# Shaping an antibody Fv against a LexA DNA-binding domain protein

Target, a LexA repressor DNA-binding domain-containing protein from Halobacteriovorax sp.: MLSIYQEERLKEKKTYPKMREIGVFIRKFSREHGYAPSYRDLQDGCDISSTSVVQFYLNKMRGEGLLFYANGVSRTVRLTDDGKRIFNV

Starting antibody Fv: VH: QVQLVQSGAEVKKPGASVKVSCKASGYTFNTGSVHWVRQAPGQGLEWIGKIILRSGGTHFNQKFEDRATLTVDRSTSTVYMELSSLRSEDTAVYYCAKRKNVFRFYWGQGTTVTVSS VL: DIQMTQSPSSLSASVGDRVTITCRTSGNIDSDLAWYQQKPGKAPKLLIYNADTLEDAVPSRFSGSGSGTDYTLTISSLQPEDFATYYCQHSGVYYWTFGGGTKVEIK

A model of the two together, with the target as the first chain:
């Protein structure tokens, strides 16, 4: 579980607004469909220019403990309990 | 900052088609989606459908699925909504809305379409 | 798809009154709900998104609350410029749905 200090530092990052947008979209998509979004779903839903940029954000969010996914397997992204709490979903 | 400018008012006869354009300025239509909403006189807001700009994929309110077509021209940053087999009840103001982010949208100014004999 | 039931359909109130508008949804939407204000001849204007977050430059007399399936827009002290129709809106991944609207008339 992220500490209050770790959470504050995360929210100060220039990348945080897009991380939040991605987290919210993952939750919404999964709730509506019953399965995780693909990289193309994320690209379209979060106004992201390429799947390389999607990969960048997912790696960064995983490193922050906000989500996890299986490398090389489509539709495995899920928010962690910290991710759900921090993004208020 | 994105601005959406829609084409001018249209007057059509029943059975005709109308094509409304929605042009973005200051932004290239490479990603995201555009929604179309209409409002008949004295009525509420009614969602027509959306187009995903990268793929051209569309999703429609079932009510319009047989008559509505959404397309995108990326070279001019313009989306088009075409409604065919017009009836008098299609008289409405038609709005486009472009995703700014998950929560917020830019709205066009609206296009009045009047269907009358 | 989520269905939205908005109430009341219209109301009359005096300047200074507290006005409450409700929106009920057919299933849990996790606070993914927006409130729009619309004046005649104008496009809808976003007031509140994510159920309780005020859009920039929207007066603080507007507030949103609720969770799950029950949501409320409140105007704490009604002003003459608040004469308008208000809509709740849910944005699904592929679709939008709107409440039926609430027309607020000022006595």
């Amino acid at each position: 579980m992220l500490s209050i200090y770790q959470e504050e530092r995360l929210k100060e990052k220039k990348t945080y607004p897009k991380m939040r947008e991605i987290g919210v979209f993952i939750r919404k998509f999964s709730r509506e469909h019953g399965y995780a979004p693909s990289y193309r779903d994320l690209q379209d839903g979060c106004d992201i220019s390429s799947t390389s940029v999607v990969q960048f954000y997912l790696n960064k969010m995983r490193g922050e403990g906000l989500l996890f996914y299986a490398n090389g397997v489509s539709r495995t992204v899920r928010l962690t309990d910290d991710g759900k709490r921090i993004f208020n979903v | 900052q994105v601005q959406l400018v829609q084409s001018g008012a249209e007057v059509k006869k029943p059975g005709a088609s109308v094509k409304v354009s929605c042009k973005a300025s200051g932004y290239t239509f490479n990603t995201g989606s555009v929604h179309w909403v209409r409002q008949a006189p004295g009525q509420g807001l009614e969602w027509i459908g959306k187009i995903i700009l990268r793929s051209g994929g569309t999703h429609f309110n079932q009510k319009f699925e047989d008559r509505a077509t959404l397309t995108v021209d990326r070279s001019t940053s313009t989306v088009y909504m075409e409604l065919s087999s017009l009836r008098s009840e299609d008289t409405a103001v038609y709005y486009c809305a472009k995703r700014k982010n998950v929560f917020r949208f830019y709205w066009g100014q609206g296009t009045t379409v009047t269907v009358s004999s | 798809d989520i269905q939205m039931t908005q109430s009341p359909s219209s109301l009359s109130a005096s300047v200074g009154d507290r006005v409450t508008i409700t929106c009920r949804t057919s299933g849990n939407i996790d606070s993914d709900l927006a409130w729009y204000q619309q004046k005649p001849g104008k496009a809808p204007k976003l007031l509140i998104y994510n159920a309780d977050t005020l859009e920039d430059a929207v007066p603080s007399r507007f507030s949103g609350s609720g969770s799950g399936t029950d949501y409320t827009l409140t105007i704490s002290s009604l002003q003459p410029e608040d004469f308008a129709t208000y809509y709740c809106q849910h944005s699904g991944v592929y679709y939008w749905t709107f409440g039926g609207g609430t027309k607020v008339e000022i006595k």

Residues are numbered sequentially along each chain. All structures and outcomes here are a structural model's predictions, plausible but untested by experiment.

The target site includes a helical surface spanning R20 to H33 and a patch from R40 to S49, where a helix gives way to a loop. The light chain starts against target F25 to H33, while the heavy chain meets target R20, E21, V24 and the region around D47.

## The light-chain side of the interface

Step 1. What does light-chain D30→Y do in CDR-L1?

Result: It ranks better and becomes the running best. Aspartate forms salt bridges with target R27 and R31, whereas tyrosine rests against R31. A broad ring lying along an arginine may be worth more here than charge pairs, which compete with water.

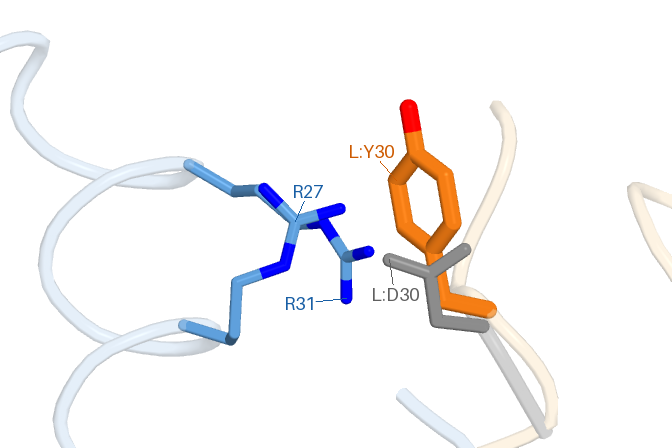
Light-chain D30→Y beside target R27 and R31, with the old side chain gray, the new one orange and target residues blue. Each close-up shows one of several predicted models, with close polar atoms joined by dashes; the text follows the consensus of the predictions, so the two can differ.

Step 2. How does light-chain S91→H fare in CDR-L3?

Result: It comes out behind in the prediction and is dropped. Histidine keeps the backbone hydrogen bond to target K28 and adds a side-chain bond, while light-chain D32 gains packing on that lysine. These added contacts do not explain the decline.

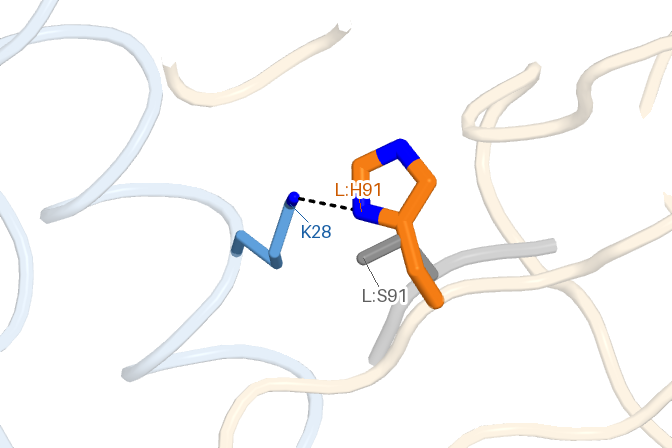
Light-chain S91→H beside target K28.

Step 3. What follows from heavy-chain T31→S + K100→Y with light-chain Y30→D?

Result: The combination ranks worse and is discarded. Serine loses most of threonine's contact with target D47, which heavy-chain position 100 only grazes either way. Aspartate restores the salt bridges to target R27 and R31, reversing step 1 and probably contributing to the loss.

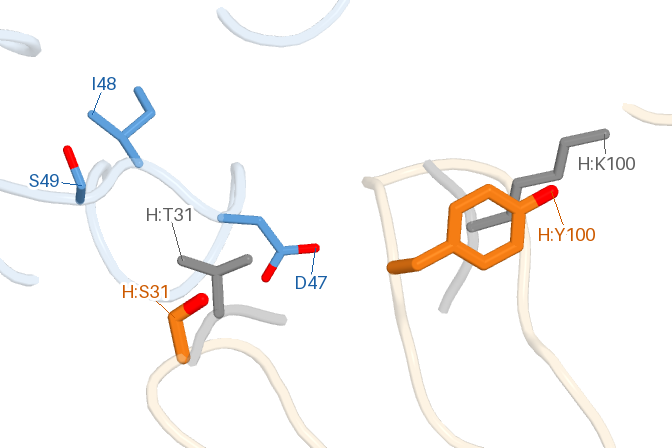
Heavy-chain T31→S + K100→Y near target D47, I48 and S49.

Step 4. What about heavy-chain S55→T with light-chain Y30→S + D32→T?

Result: The calculation disfavors the set, so the running best stands. Light-chain S30 hydrogen-bonds to target R31 and touches V89, but light-chain T32 gives up the salt bridge to target K28. Heavy-chain position 55 has no lasting contact in either form. Losing the ring or the charge pair could be responsible.

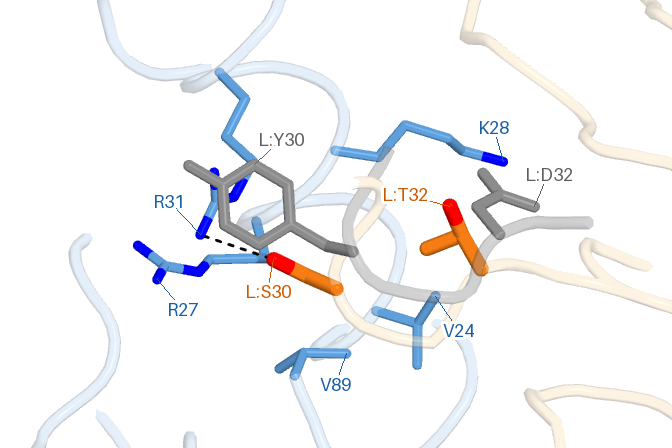
Light-chain Y30→S + D32→T among target V24, R27, K28, R31 and V89.

Step 5. How does heavy-chain T31→I with light-chain D32→N + G92→P compare?

Result: It is inferior by the score and is not kept. Isoleucine lies against target D47 and S49, and proline, like glycine, only skims target K28 and E32. Asparagine still touches target K28 but cannot form the salt bridge. That loss recurs from step 4, suggesting the charge matters, though neither step isolates it.

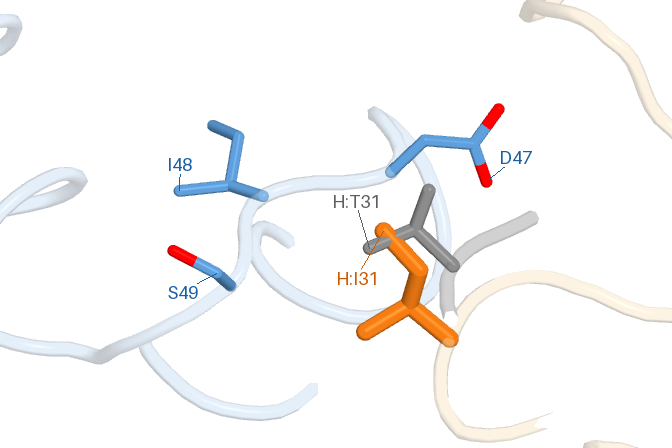
Heavy-chain T31→I beside target D47, I48 and S49.

## The heavy-chain loops

Step 6. What does heavy-chain V102→D do in CDR-H3?

Result: The change is predicted to be harmful, and valine stays. Valine nestles against target E21 and V24. With aspartate, the antibody adopts a different pose in which this residue hardly meets the target. A carboxylate is probably unwelcome beside an acidic glutamate and a nonpolar valine.

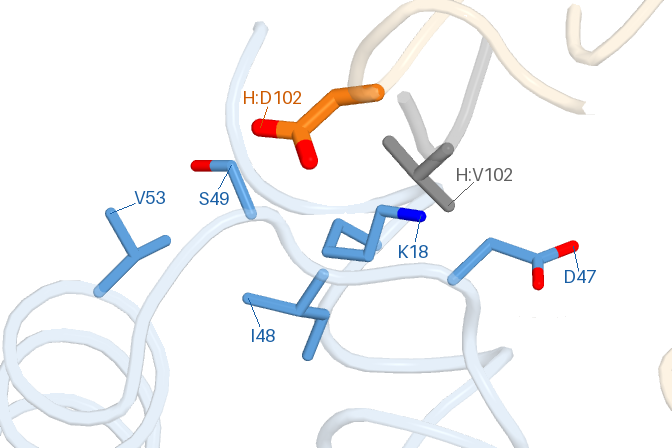
Heavy-chain V102→D near target K18, D47, I48, S49 and V53, with the old binder laid onto the new pose.

Step 7. What comes of heavy-chain G32→L + R99→H + F103→Y?

Result: The design ranks worse and is set aside. Leucine trades glycine's backbone hydrogen bond to target D47 for packing. Histidine loses arginine's salt bridge to target D47 and its hydrogen bond to the G45 backbone. Tyrosine keeps phenylalanine's contact with target V24 but not R20. Any of these could contribute.

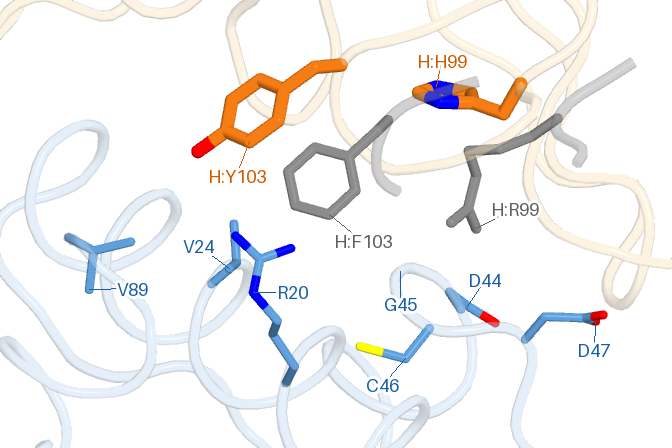
Heavy-chain R99→H + F103→Y with target R20, V24 and D44 through D47.

## Around target R31, E32 and H33

Step 8. How does light-chain Y30→N fare?

Result: It comes out behind, so tyrosine remains. Both residues lie against target R31, but the small amide offers less surface. Together with step 1, this suggests that the ring contributes something beyond removing a negative charge.

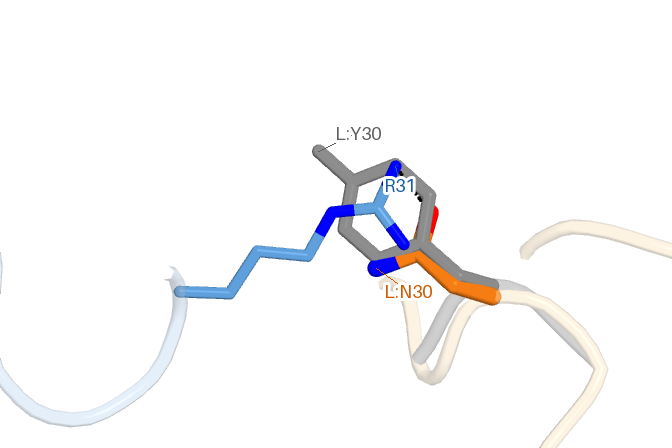
Light-chain Y30→N beside target R31.

Step 9. What follows from heavy-chain G32→Q with light-chain S91→Q + Y94→K?

Result: These changes are disfavored by the calculation and dropped. Heavy-chain Q32 hydrogen-bonds to target D47 through its side chain instead of its backbone, and heavy-chain T31 loses its packing there. Light-chain Q91 retains the backbone bond to target K28. Lysine exchanges tyrosine's contact with target H33 for a backbone bond to E32. No single cause can be picked out.

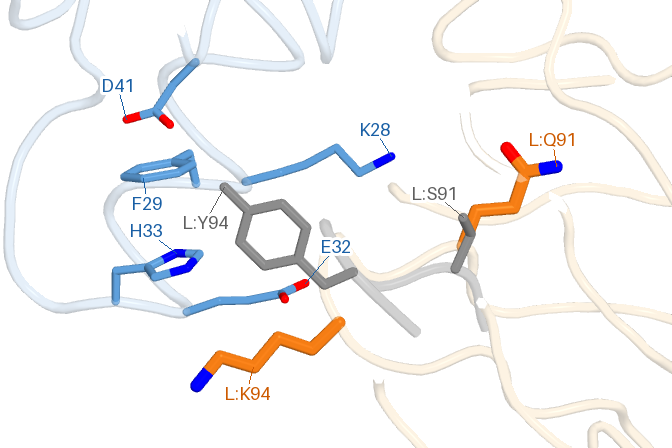
Light-chain S91→Q + Y94→K near target K28, F29, E32 and H33.

Step 10. What does light-chain Y94→E do in CDR-L3?

Result: It is predicted to be harmless, ranking about level, and is not adopted. Glutamate lies against target H33 as tyrosine does, adding a hydrogen bond to it and a backbone bond to target E32. An aromatic ring seems dispensable here.

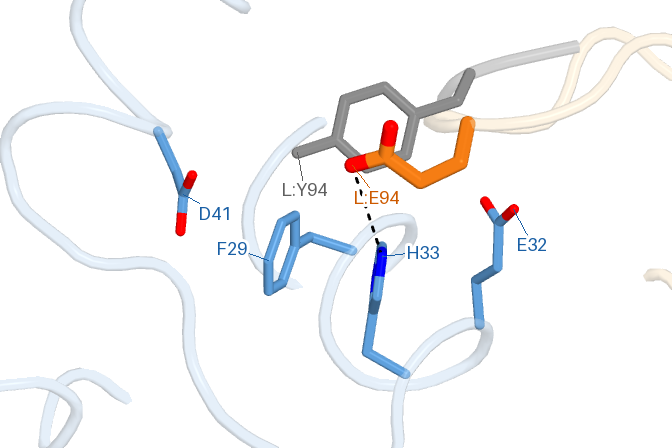
Light-chain Y94→E near target F29, E32, H33 and D41.

## The target's D47 loop

Step 11. How does heavy-chain R99→T fare in CDR-H3?

Result: It ranks far better and becomes the running best. Arginine's salt bridge to target D47 and its bond to the G45 backbone disappear, and threonine only brushes D47. New packing appears elsewhere: heavy-chain T31, N101 and V102 meet target S49, E21 and C46, respectively. Removing the long side chain plausibly lets these loops settle closer.

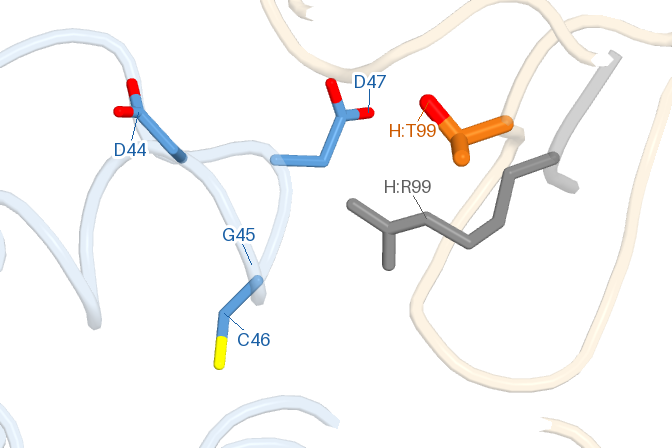
Heavy-chain R99→T beside target D44, G45, C46 and D47.

Step 12. What does heavy-chain G32→L do on its own in CDR-H1?

Result: It ranks far worse, and glycine is retained. Glycine's backbone hydrogen-bonds to target D47, whereas the leucine variant cannot be placed reliably on the target. Crowding is a reasonable guess, consistent with the larger residues in steps 7 and 9.

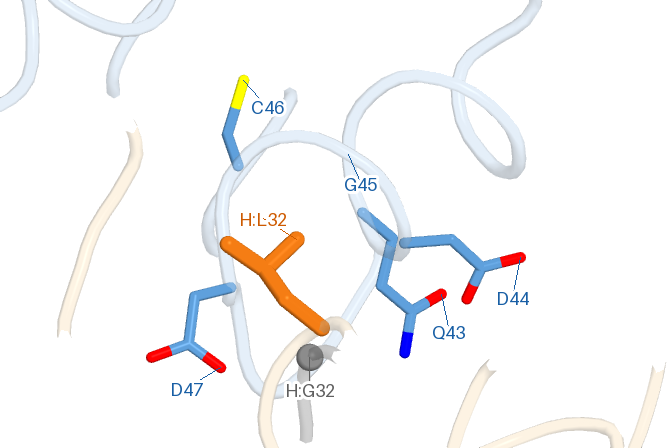
Heavy-chain G32→L near target Q43 through D47, with the variant laid onto the earlier design's pose.

## CDR-L3 and the heavy-chain loops

Step 13. What comes of light-chain S31→R + S91→R + G92→S?

Result: The set is superior by the score and is carried forward. As before, light-chain position 31 grazes target N88, position 91 bonds through its backbone to target K28, and position 92 skims target K28 and E32. The unchanged contacts leave the gain unexplained.

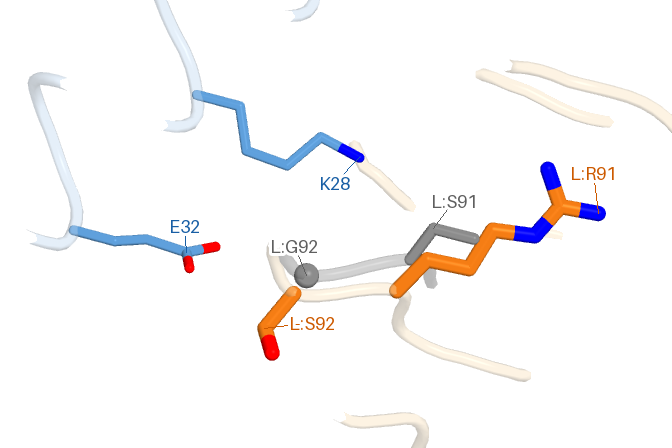
Light-chain S91→R + G92→S beside target K28 and E32.

Step 14. How does heavy-chain T31→K with light-chain Y94→T + W96→L compare?

Result: It comes out ahead in the prediction, giving a new running best. Lysine lies against target D47 and I48, where threonine meets D47 and S49. Light-chain T94 relinquishes target H33, position 96 still has no lasting contact, and light-chain R91 now sits near the like-charged target K28. Lysine may suit the acidic patch, but the credit belongs to the whole set.

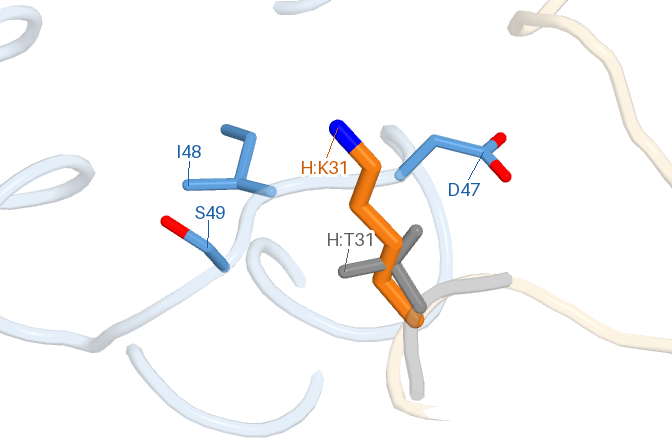
Heavy-chain T31→K beside target D47, I48 and S49.

Step 15. What does heavy-chain T99→V do?

Result: The calculation disfavors it, so threonine stays. In the running best, threonine now hydrogen-bonds to target D47. Valine, similar in shape but lacking the hydroxyl, scarcely reaches that residue. Heavy-chain V102 also loses target C46, although heavy-chain G32 regains its backbone bond to target D47. The hydroxyl therefore appears to matter along with compact size.

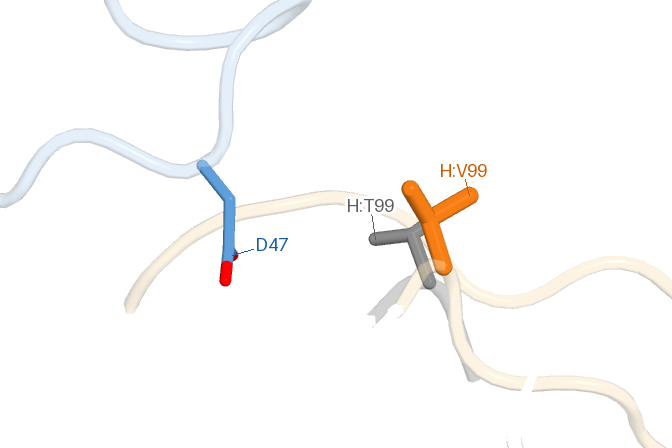
Heavy-chain T99→V beside target D47.

## The whole interface

The best design overall ranks far better than the start, and its interface is predicted with confidence. It carries heavy-chain T31→K + R99→T and light-chain D30→Y + S31→R + S91→R + G92→S + Y94→T + W96→L.

Final design: VH: QVQLVQSGAEVKKPGASVKVSCKASGYTFNKGSVHWVRQAPGQGLEWIGKIILRSGGTHFNQKFEDRATLTVDRSTSTVYMELSSLRSEDTAVYYCAKTKNVFRFYWGQGTTVTVSS VL: DIQMTQSPSSLSASVGDRVTITCRTSGNIYRDLAWYQQKPGKAPKLLIYNADTLEDAVPSRFSGSGSGTDYTLTISSLQPEDFATYYCQHRSVTYLTFGGGTKVEIK

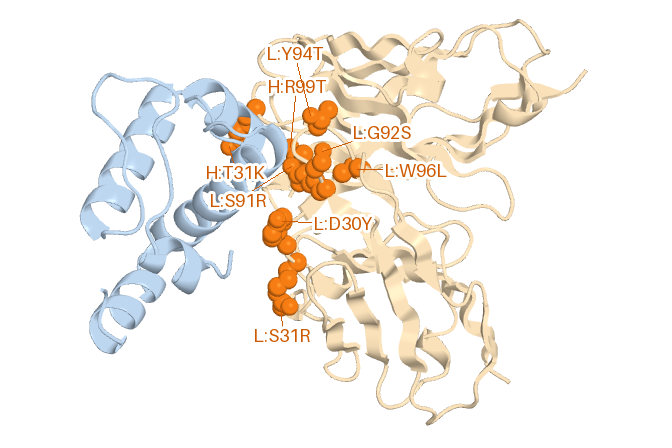
The final complex, with the target pale blue, the binder pale orange and side chains that differ from the start as orange spheres.

Along the helical surface, the predictions favor a ring at light-chain position 30 against target R31, and probably an acid at light-chain position 32 for target K28. Nonpolar residues supply much of the packing. Light-chain V93, never varied, sits among target F25, K28, F29, E32 and H33, while heavy-chain V102 and F103 cover target R20, E21, V24 and C46.

Around target D47, they favor glycine at heavy-chain position 32 and a compact hydrogen-bonding residue at 99. Basic residues surround this acidic patch: heavy-chain R54 and K98 form salt bridges with target D44 and D47, and heavy-chain K31 packs alongside, though none is tested alone.

The predictions argue against bulk at heavy-chain position 32, arginine or valine at 99, an acid at 102, and histidine at light-chain position 91. Extra salt bridges and hydrogen bonds do not by themselves raise the ranking, and a side chain's fit with the neighboring loops seems to count at least as much.